# Varying an antibody Fv against an ABM domain-containing protein

The target is an ABM domain-containing protein: MKIHLTVILKSKLDNIELFSSKLKDLVAQSTKELACLQYDLHQDKEDSSIFIFHETWKDKAGLDNHNQQTYIKEFFAAAKTLLEVEPIVYSTSRVE

The starting Fv, numbered sequentially along each chain: VH: QVQLVQSGAEVKKPGASVKVSCKASGYIFTNYYMNWVRQAPRQGLEWMGMIDRLDGETRYAQKFKDRVTMTRDTSTSTVYMELSSLRSEDTAVYYCARQYAYPWWPSIFYWGQGTLVTVSS VL: DIVMTQTPLSLSVTPGQPASISCRSSESLLDSYGDSDLYWYLHKPGQPPQLLIYLASNRESGVPDRFSGSGSGTDFTLKISRVEAEDVGVYYCMQSLQNRLTFGGGTKVEIK

Predicted structure:
Amino acid sequence: MKIHLTVILKSKLDNIELFSSKLKDLVAQSTKELACLQYDLHQDKEDSSIFIFHETWKDKAGLDNHNQQTYIKEFFAAAKTLLEVEPIVYSTSRVE
Amino acid sequence: QVQLVQSGAEVKKPGASVKVSCKASGYIFTNYYMNWVRQAPRQGLEWMGMIDRLDGETRYAQKFKDRVTMTRDTSTSTVYMELSSLRSEDTAVYYCARQYAYPWWPSIFYWGQGTLVTVSS
Amino acid sequence: DIVMTQTPLSLSVTPGQPASISCRSSESLLDSYGDSDLYWYLHKPGQPPQLLIYLASNRESGVPDRFSGSGSGTDFTLKISRVEAEDVGVYYCMQSLQNRLTFGGGTKVEIK
Repeated sequence: MKIHLTVILKSKLDNIELFSSKLKDLVAQSTKELACLQYDLHQDKEDSSIFIFHETWKDKAGLDNHNQQTYIKEFFAAAKTLLEVEPIVYSTSRVE
Repeated sequence: QVQLVQSGAEVKKPGASVKVSCKASGYIFTNYYMNWVRQAPRQGLEWMGMIDRLDGETRYAQKFKDRVTMTRDTSTSTVYMELSSLRSEDTAVYYCARQYAYPWWPSIFYWGQGTLVTVSS
Repeated sequence: DIVMTQTPLSLSVTPGQPASISCRSSESLLDSYGDSDLYWYLHKPGQPPQLLIYLASNRESGVPDRFSGSGSGTDFTLKISRVEAEDVGVYYCMQSLQNRLTFGGGTKVEIK
């Protein structure tokens, strides 16, 4: 069963450019994973500190493997100090 | 804004049970665990356990595992902690504390106001 | 479970003077993300616990800069550079490694 996530991230104001750079690297690496079917990164037009992922994963095993990658753990280690607040995660189903 | 509102103070006799509620608002509850922590008079803070509000999975401290039950009602965004076979040493203030469920994030809690439970004969 | 040992058990401090509280864990608190999973709380009478320091050394938003945390692995210190009257209460270290929490025994800070 496919997994659909929408993830909302708010960077600290001082860190917007650095965080954006790390997110771009994250996209480049995540999209190489065979289980990654969608990994779209968006930035809010009004508040540039807000970044939004739309992700689709082949199955739970694929997402779990992603979360165990060294580059993901390195990203999380950095993100703890770059983010203003904890991320908001929506697990969703396609309505149509 | 995040709010955790606990039920009011209770007085119980030894051997009874108590069920404390914690009603949550202002956040996406599927991203969080709810912990319960207590403090008896002149004693330190003591973790009792936690419940995952999405699937109801629980983890209890060994000291309490035979007497505590944590449940949730997702329709009212409320978590419950029930402690049975009460003794005088269970007199304490009981706190619910919200924790982000993803382990890479720091364990930063948002606390309820506390509920005094007094156990006296 | 991981045992957390705090010293001293109590402090009586003249206003404006520094205070230092030590916390030792029975096991390393280093997590798989490279952080020490150690937190400092202040519990004032009649209030819920207040977070001061997260991940050993990071000050929570709104916490005065006179509070600082240091240490890694098993040995940690909370310092208050200038104790004020509002700092009275019991200080706890806490670890949350693997989502099983344990608290130190507490350090009571009083003004003399």

None of these antibodies was made or assayed; every structure and binding effect is a computed prediction.

## 1. Heavy-chain Y100M/Y102V

Is heavy-chain Y100M/Y102V a good idea or a bad idea for binding?

Result: A bad idea; predicted binding drops. In the starting Fv, our first working design, both tyrosines sit in CDR-H3. Tyr100 lies against target Glu86 and Pro87 and hydrogen-bonds to the Pro87 backbone, while Tyr102 covers target Val89. The candidate cannot be placed reliably, perhaps because it lacks these broad rings.

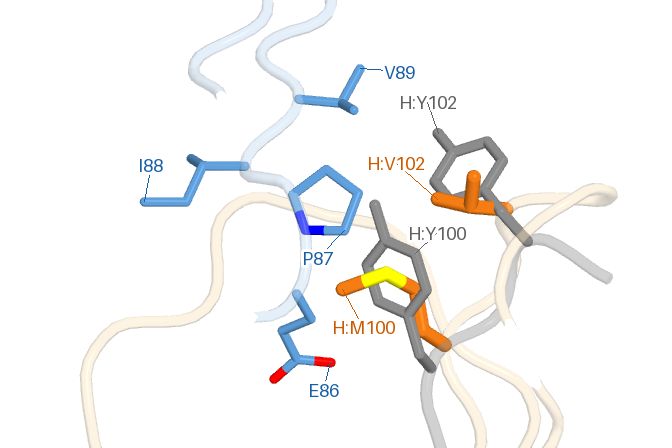
Heavy-chain Y100M/Y102V beside target Glu86, Pro87 and Val89, with old side chains gray, new ones orange and target residues blue. Here and below, any dashes link polar atoms that lie close in one sampled model; the text goes by what most predictions agree on, which may be fewer bonds.

## 2. Heavy-chain Y100L/Y102N/W104F

Will the heavy-chain Y100L/Y102N/W104F candidate bind the target worse?

Result: Yes, far worse in the prediction. Besides both tyrosines, it replaces CDR-H3 Trp104, which rests against target Phe76, Leu83 and Pro87. No dependable complex emerges. Lost hydrophobic surface is a plausible cause, though the three mutations cannot be separated.

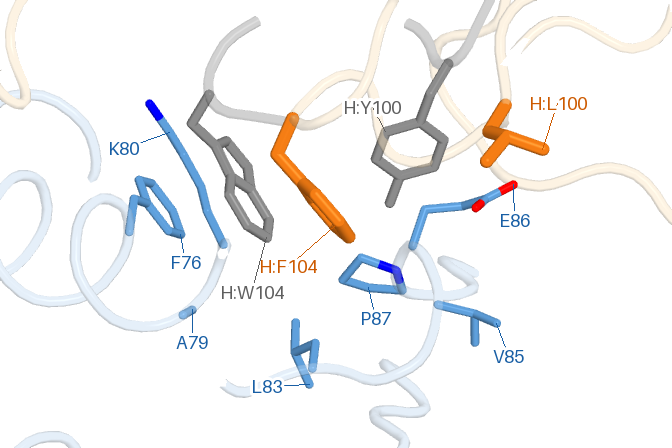
Heavy-chain Y100L/W104F, overlaid on the earlier pose, near target Phe76, Leu83, Glu86 and Pro87.

## 3. Heavy-chain Y100P, light-chain S32D

With heavy-chain Y100P and light-chain S32D, is binding increased, decreased or unchanged?

Result: Predicted to be about unchanged, so the working design stays. Proline keeps contact with target Glu86 but loses the packing and hydrogen bond at Pro87. Light-chain position 32, in CDR-L1, only grazes target Lys73 as either serine or aspartate. The tyrosine's hydrogen bond seems dispensable here.

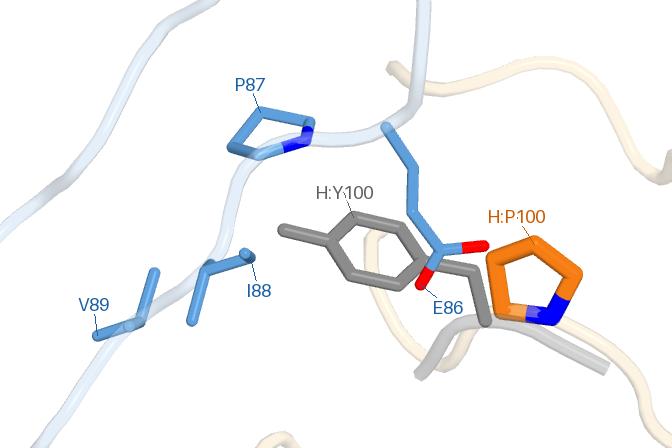
Heavy-chain Y100P beside target Glu86 and Pro87.

## 4. Heavy-chain Y102L/W105L, light-chain D35E

What about heavy-chain Y102L/W105L with light-chain D35E: good idea or bad?

Result: Bad; modelled binding falls sharply. In the working design, heavy-chain Tyr102 meets target Val89, and heavy-chain Trp105 spans target loop residues Leu83, Val85, Glu86 and Pro87. Light-chain Asp35, in CDR-L1, forms a salt bridge with target Lys80. The candidate's position is uncertain. Leucines may cover too little surface, and glutamate, despite keeping the charge, may reach too far.

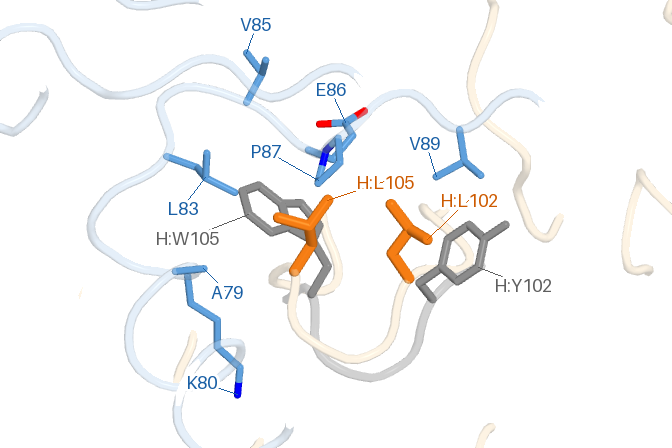
Heavy-chain Y102L/W105L, overlaid on the earlier pose, near target Leu83, Val85, Pro87 and Val89.

## 5. Heavy-chain I28V/Y32N

Does heavy-chain I28V/Y32N, in CDR-H1, weaken binding?

Result: Yes, it is predicted to. Heavy-chain Ile28 has no consistent target contact at this stage, whereas Tyr32 leans on target Glu86 and hydrogen-bonds to it. Asparagine may be too short to do the same, but there is no reliable complex to confirm this.

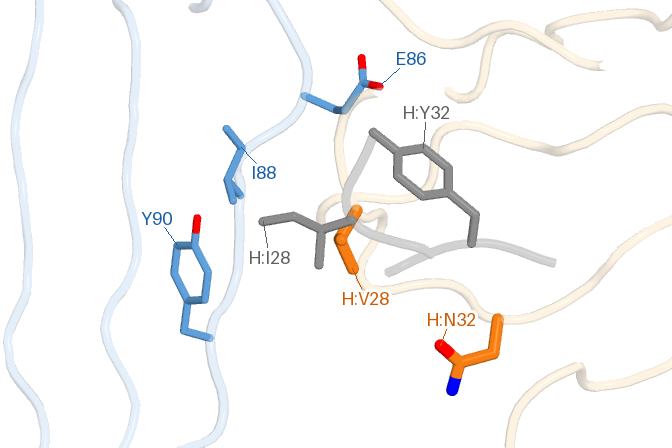
Heavy-chain I28V/Y32N, overlaid on the earlier pose, near target Glu86, Ile88 and Tyr90.

## 6. Heavy-chain I28V, light-chain L55E

How would you classify binding after heavy-chain I28V and light-chain L55E: increased, decreased or unchanged?

Result: Essentially unchanged in the prediction, and neither mutation is kept. Valine settles against target Ile88 and Tyr90. In CDR-L2, glutamate forms a salt bridge with target Lys80, which leucine only brushed. The new contacts bring no clear gain, possibly because stripping water from charged groups offsets their attraction.

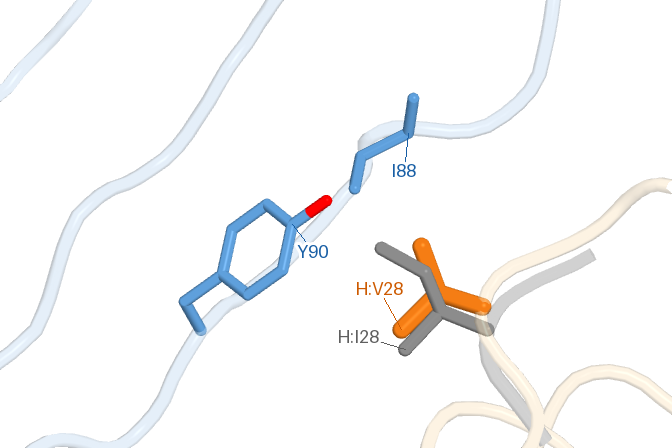
Heavy-chain I28V beside target Ile88 and Tyr90.

## 7. Heavy-chain N31V/Y32A/Y100M

Heavy-chain N31V/Y32A/Y100M: a good move or a bad one?

Result: A bad one; computed binding drops steeply, with no trustworthy placement. Heavy-chain Asn31, in CDR-H1, normally hydrogen-bonds to the backbone of target Val89, while the two tyrosines bond to target Glu86 and Pro87. None of the new side chains can donate a hydrogen bond, so this stretch probably loses several anchors together.

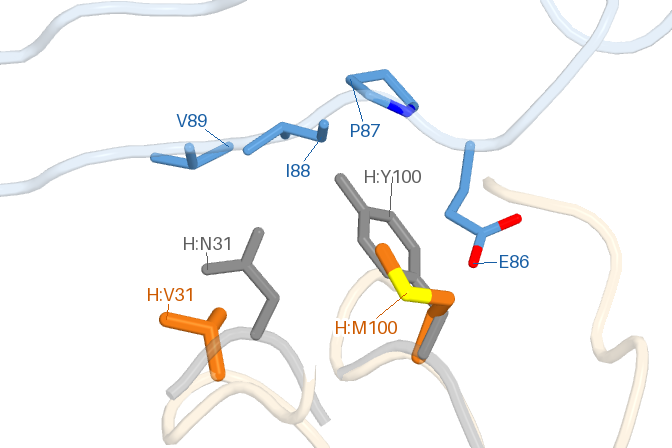
Heavy-chain N31V/Y100M, overlaid on the earlier pose, near target Glu86, Pro87 and Val89.

## 8. Light-chain D31N/L101V

Is the light-chain D31N/L101V candidate going to bind worse?

Result: No, it is predicted to bind better, and it becomes the working design. Light-chain position 31, in CDR-L1, gives up its salt bridge with target Lys80, and the backbone of heavy-chain Trp104 loses its hydrogen bond to that lysine. Light-chain position 101, in CDR-L3, has no lasting target contact before or after. The contacts do not explain the gain.

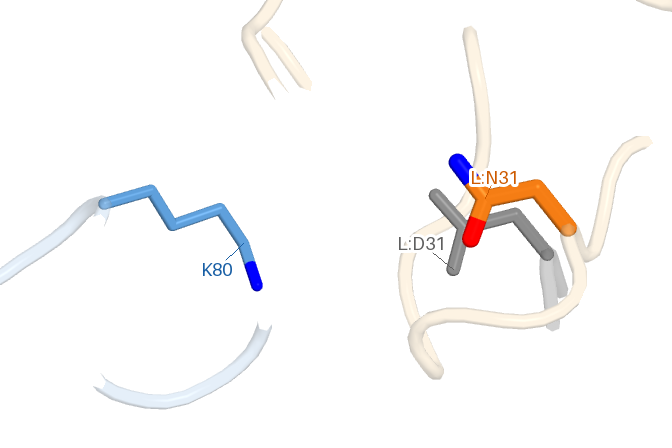
Light-chain D31N beside target Lys80.

## 9. Heavy-chain W105K, light-chain S32M

Do heavy-chain W105K and light-chain S32M increase binding, decrease it or leave it unchanged?

Result: Predicted binding is greatly decreased. Heavy-chain Trp105 lies across target Lys80, Leu83, Val85 and Glu86 in the working design, while light-chain Ser32 hardly reaches target Lys73. The candidate finds no convincing fit. A likely reason is that lysine replaces a broad ring with a positive charge, close to hydrophobic residues and another lysine.

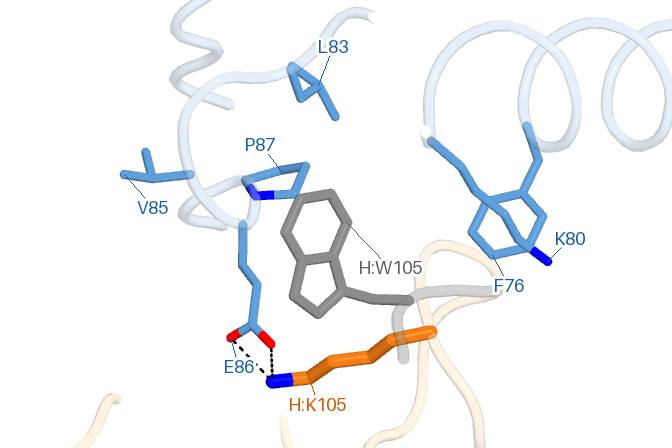
Heavy-chain W105K near target Lys80, Leu83, Val85 and Glu86.

## 10. Heavy-chain W104I, light-chain Y33I/L55W

Is it a good idea to combine heavy-chain W104I with light-chain Y33I/L55W?

Result: No; expected affinity drops. Heavy-chain Trp104 touches target Phe76, Lys80, Leu83 and Pro87, but isoleucine retains only Phe76. Light-chain position 33, in CDR-L1, keeps target Lys73 and loses Phe76, while light-chain position 55 loses target Lys80.

The antibody also shifts, breaking the hydrogen bond from heavy-chain Tyr32 to target Glu86 and the salt bridge from light-chain Asp35 to target Lys80. Shape appears to matter as well as hydrophobicity.

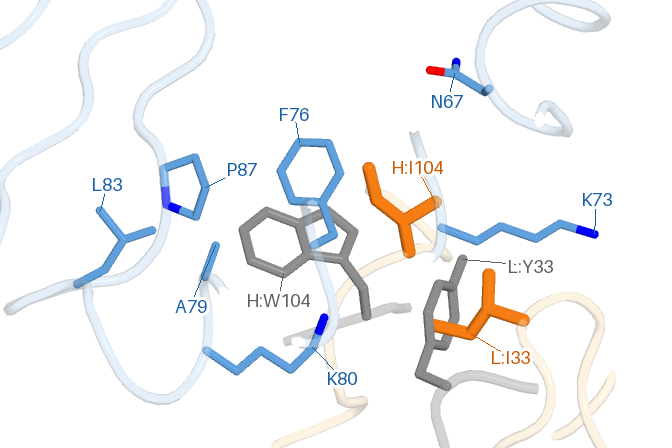
Heavy-chain W104I and light-chain Y33I near target Lys73, Phe76, Lys80 and Leu83.

## 11. Heavy-chain I28T/W104F

Should we expect weaker binding from heavy-chain I28T/W104F?

Result: Yes, the prediction is much weaker. In the working design, heavy-chain Ile28 now rests on target strand residues Ile88 and Tyr90, and threonine is smaller and more polar. Phenylalanine stays aromatic but may not span target Phe76, Leu83 and Pro87 as tryptophan does. Without a well-defined complex, both explanations remain tentative.

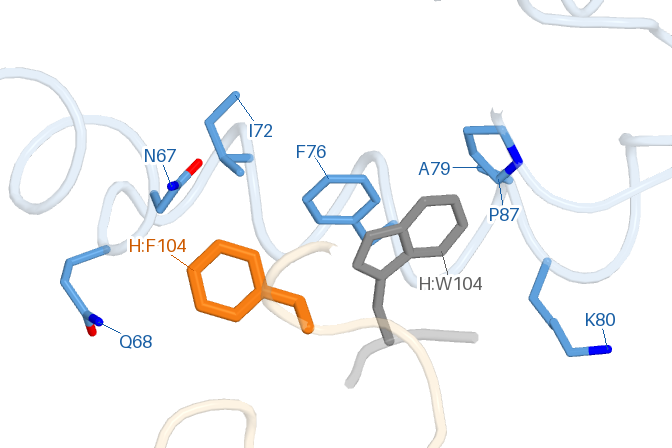
Heavy-chain W104F near target Phe76, Lys80 and Pro87.

## 12. Heavy-chain I28V, light-chain S32D

Take heavy-chain I28V with light-chain S32D: is binding increased, decreased or unchanged?

Result: Increased in the prediction, and both mutations enter the working design. Valine preserves the contacts with target Ile88 and Tyr90, while aspartate turns a glancing contact with target Lys73 into a salt bridge. That pairing plausibly helps, although neither mutation is tried alone. The same aspartate makes no bridge in candidate 3, so its surroundings seem to matter.

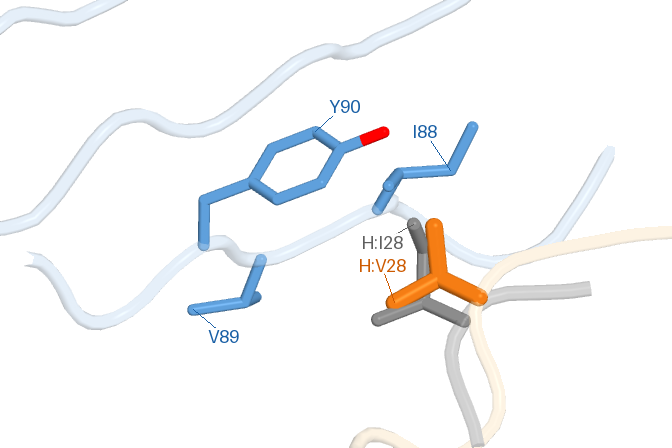
Heavy-chain I28V beside target Ile88, Val89 and Tyr90.

## 13. Heavy-chain V28I/R53A, light-chain R100L

Heavy-chain V28I/R53A plus light-chain R100L: good idea or bad idea?

Result: Good idea; predicted affinity rises, and all three mutations are carried forward. The restored isoleucine touches target Tyr90 but loses Ile88, and light-chain Tyr33 gains a hydrogen bond from its backbone to target Lys80.

Neither the arginines, in CDR-H2 and CDR-L3, nor their replacements hold any regular target contact. Removing two positive charges might ease approach to a site bearing lysines, but the contacts leave the cause open.

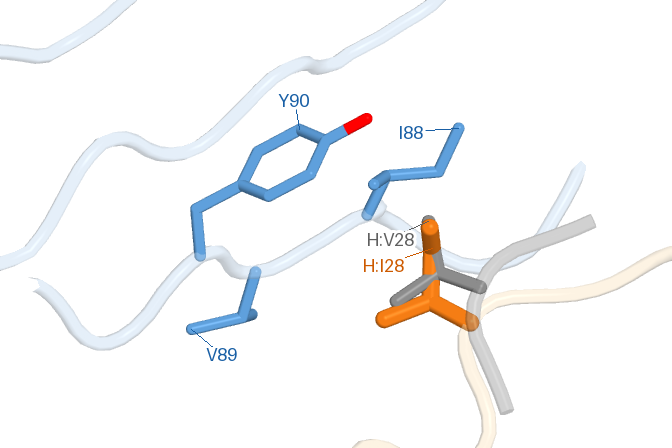
Heavy-chain V28I beside target Ile88, Val89 and Tyr90.

## 14. Heavy-chain L54K/Y100F

Will heavy-chain L54K/Y100F bind worse than the working design?

Result: No, it is predicted to bind about equally, and it is not adopted. In CDR-H2, lysine hydrogen-bonds to target Ser91, which leucine only skimmed. Phenylalanine keeps the packing against target Glu86 and Pro87 but lacks the hydroxyl for the backbone hydrogen bond. Heavy-chain Ile28 also regains target Ile88. These changes may cancel, or each may matter little.

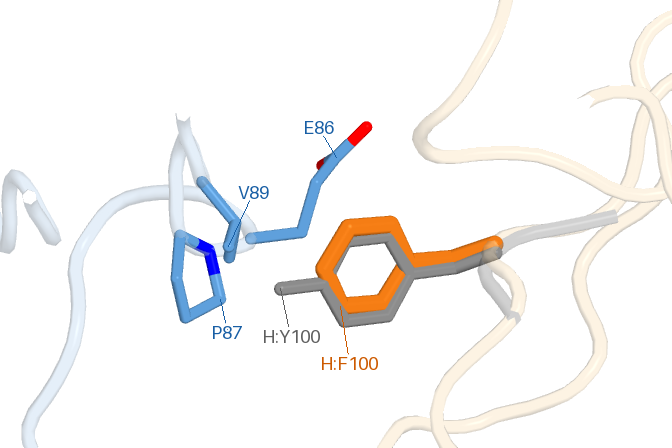
Heavy-chain Y100F beside target Glu86, Pro87 and Val89.

## 15. Heavy-chain W104F, light-chain Y33R

Does binding rise, fall or hold steady with heavy-chain W104F and light-chain Y33R?

Result: Modelled binding falls a long way. Phenylalanine leaves the tryptophan's site around target Phe76 and touches only Lys73. Arginine keeps target Lys73 and Ala77 but loses Phe76 and the hydrogen bond to Lys80, and its charge may be unwelcome between those lysines. Heavy-chain Trp105 takes over part of the vacated site, while heavy-chain Tyr32 lets go of target Glu86.

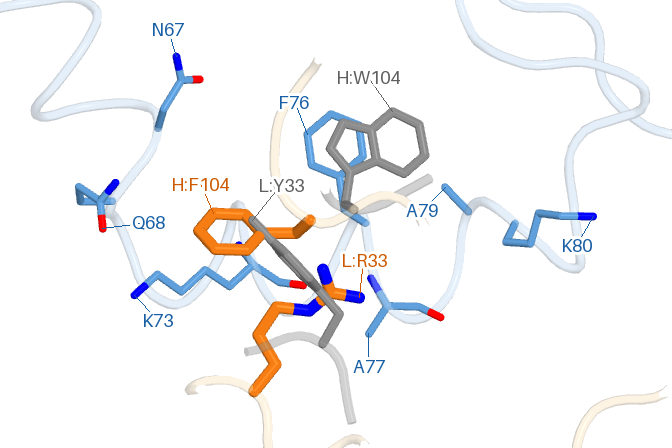
Heavy-chain W104F and light-chain Y33R near target Lys73, Phe76, Ala77 and Lys80.

## 16. Heavy-chain N31Y, light-chain Y33L

Would you call heavy-chain N31Y with light-chain Y33L a good idea or a bad one?

Result: A bad one; predicted binding weakens greatly, and the complex is poorly defined. Tyrosine may be too bulky where heavy-chain Asn31 bonds to the backbone of target Val89. Leucine may also fail to match the flat ring of light-chain Tyr33 along target helix residues Lys73, Phe76 and Ala77.

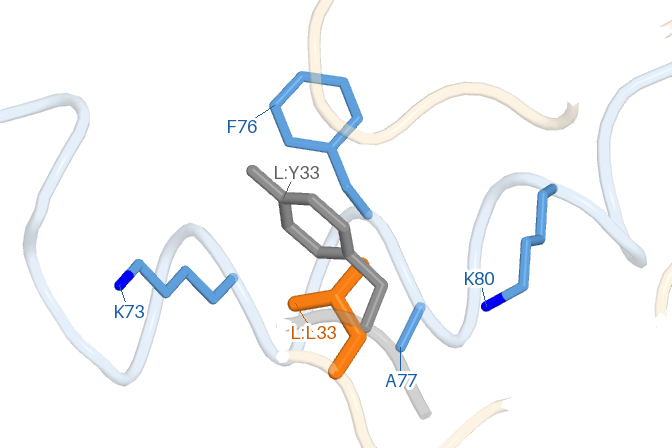
Light-chain Y33L near target Lys73, Phe76, Ala77 and Lys80.

## What the target wants

The best design is candidate 13, predicted to bind far better than the start and modelled with a confident interface. Its net mutations are heavy-chain R53A and light-chain D31N/S32D/R100L/L101V.

Its sequence: VH: QVQLVQSGAEVKKPGASVKVSCKASGYIFTNYYMNWVRQAPRQGLEWMGMIDALDGETRYAQKFKDRVTMTRDTSTSTVYMELSSLRSEDTAVYYCARQYAYPWWPSIFYWGQGTLVTVSS VL: DIVMTQTPLSLSVTPGQPASISCRSSESLLNDYGDSDLYWYLHKPGQPPQLLIYLASNRESGVPDRFSGSGSGTDFTLKISRVEAEDVGVYYCMQSLQNLVTFGGGTKVEIK

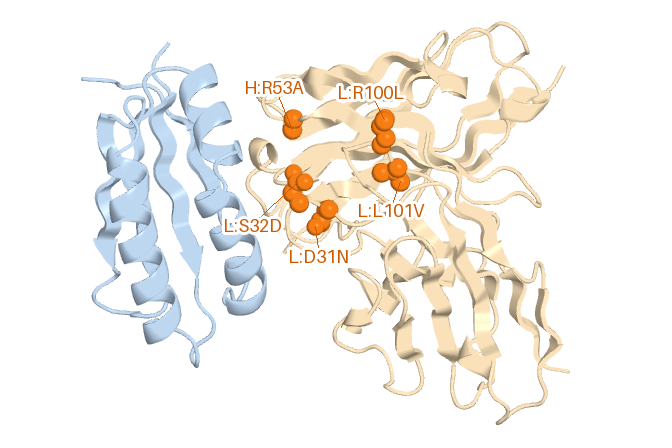
The whole final complex, with the target pale blue, the binder pale orange and side chains that differ from the start as orange spheres.

The predictions favor an aromatic core. Heavy-chain Trp104 and Trp105 cover the target surface from Phe76 to Pro87, and light-chain Tyr33 lies along the helix. Acidic partners for the helix's lysines flank this core: light-chain Asp32 for target Lys73, and light-chain Asp35 for target Lys80.

Along the loop and strand, the favored design uses heavy-chain Tyr32 and Arg98 to hold target Glu86, and heavy-chain Asn31 and Tyr102 to meet target Val89. Heavy-chain position 28 accepts isoleucine or valine, and position 100 tolerates phenylalanine or proline in the combinations tried.

Because every candidate combines mutations, these preferences are inferences. The predictions argue against shrinking either tryptophan, replacing light-chain Tyr33, placing positive charge beside target Lys80, or removing several hydrogen bonds to the loop and strand at once.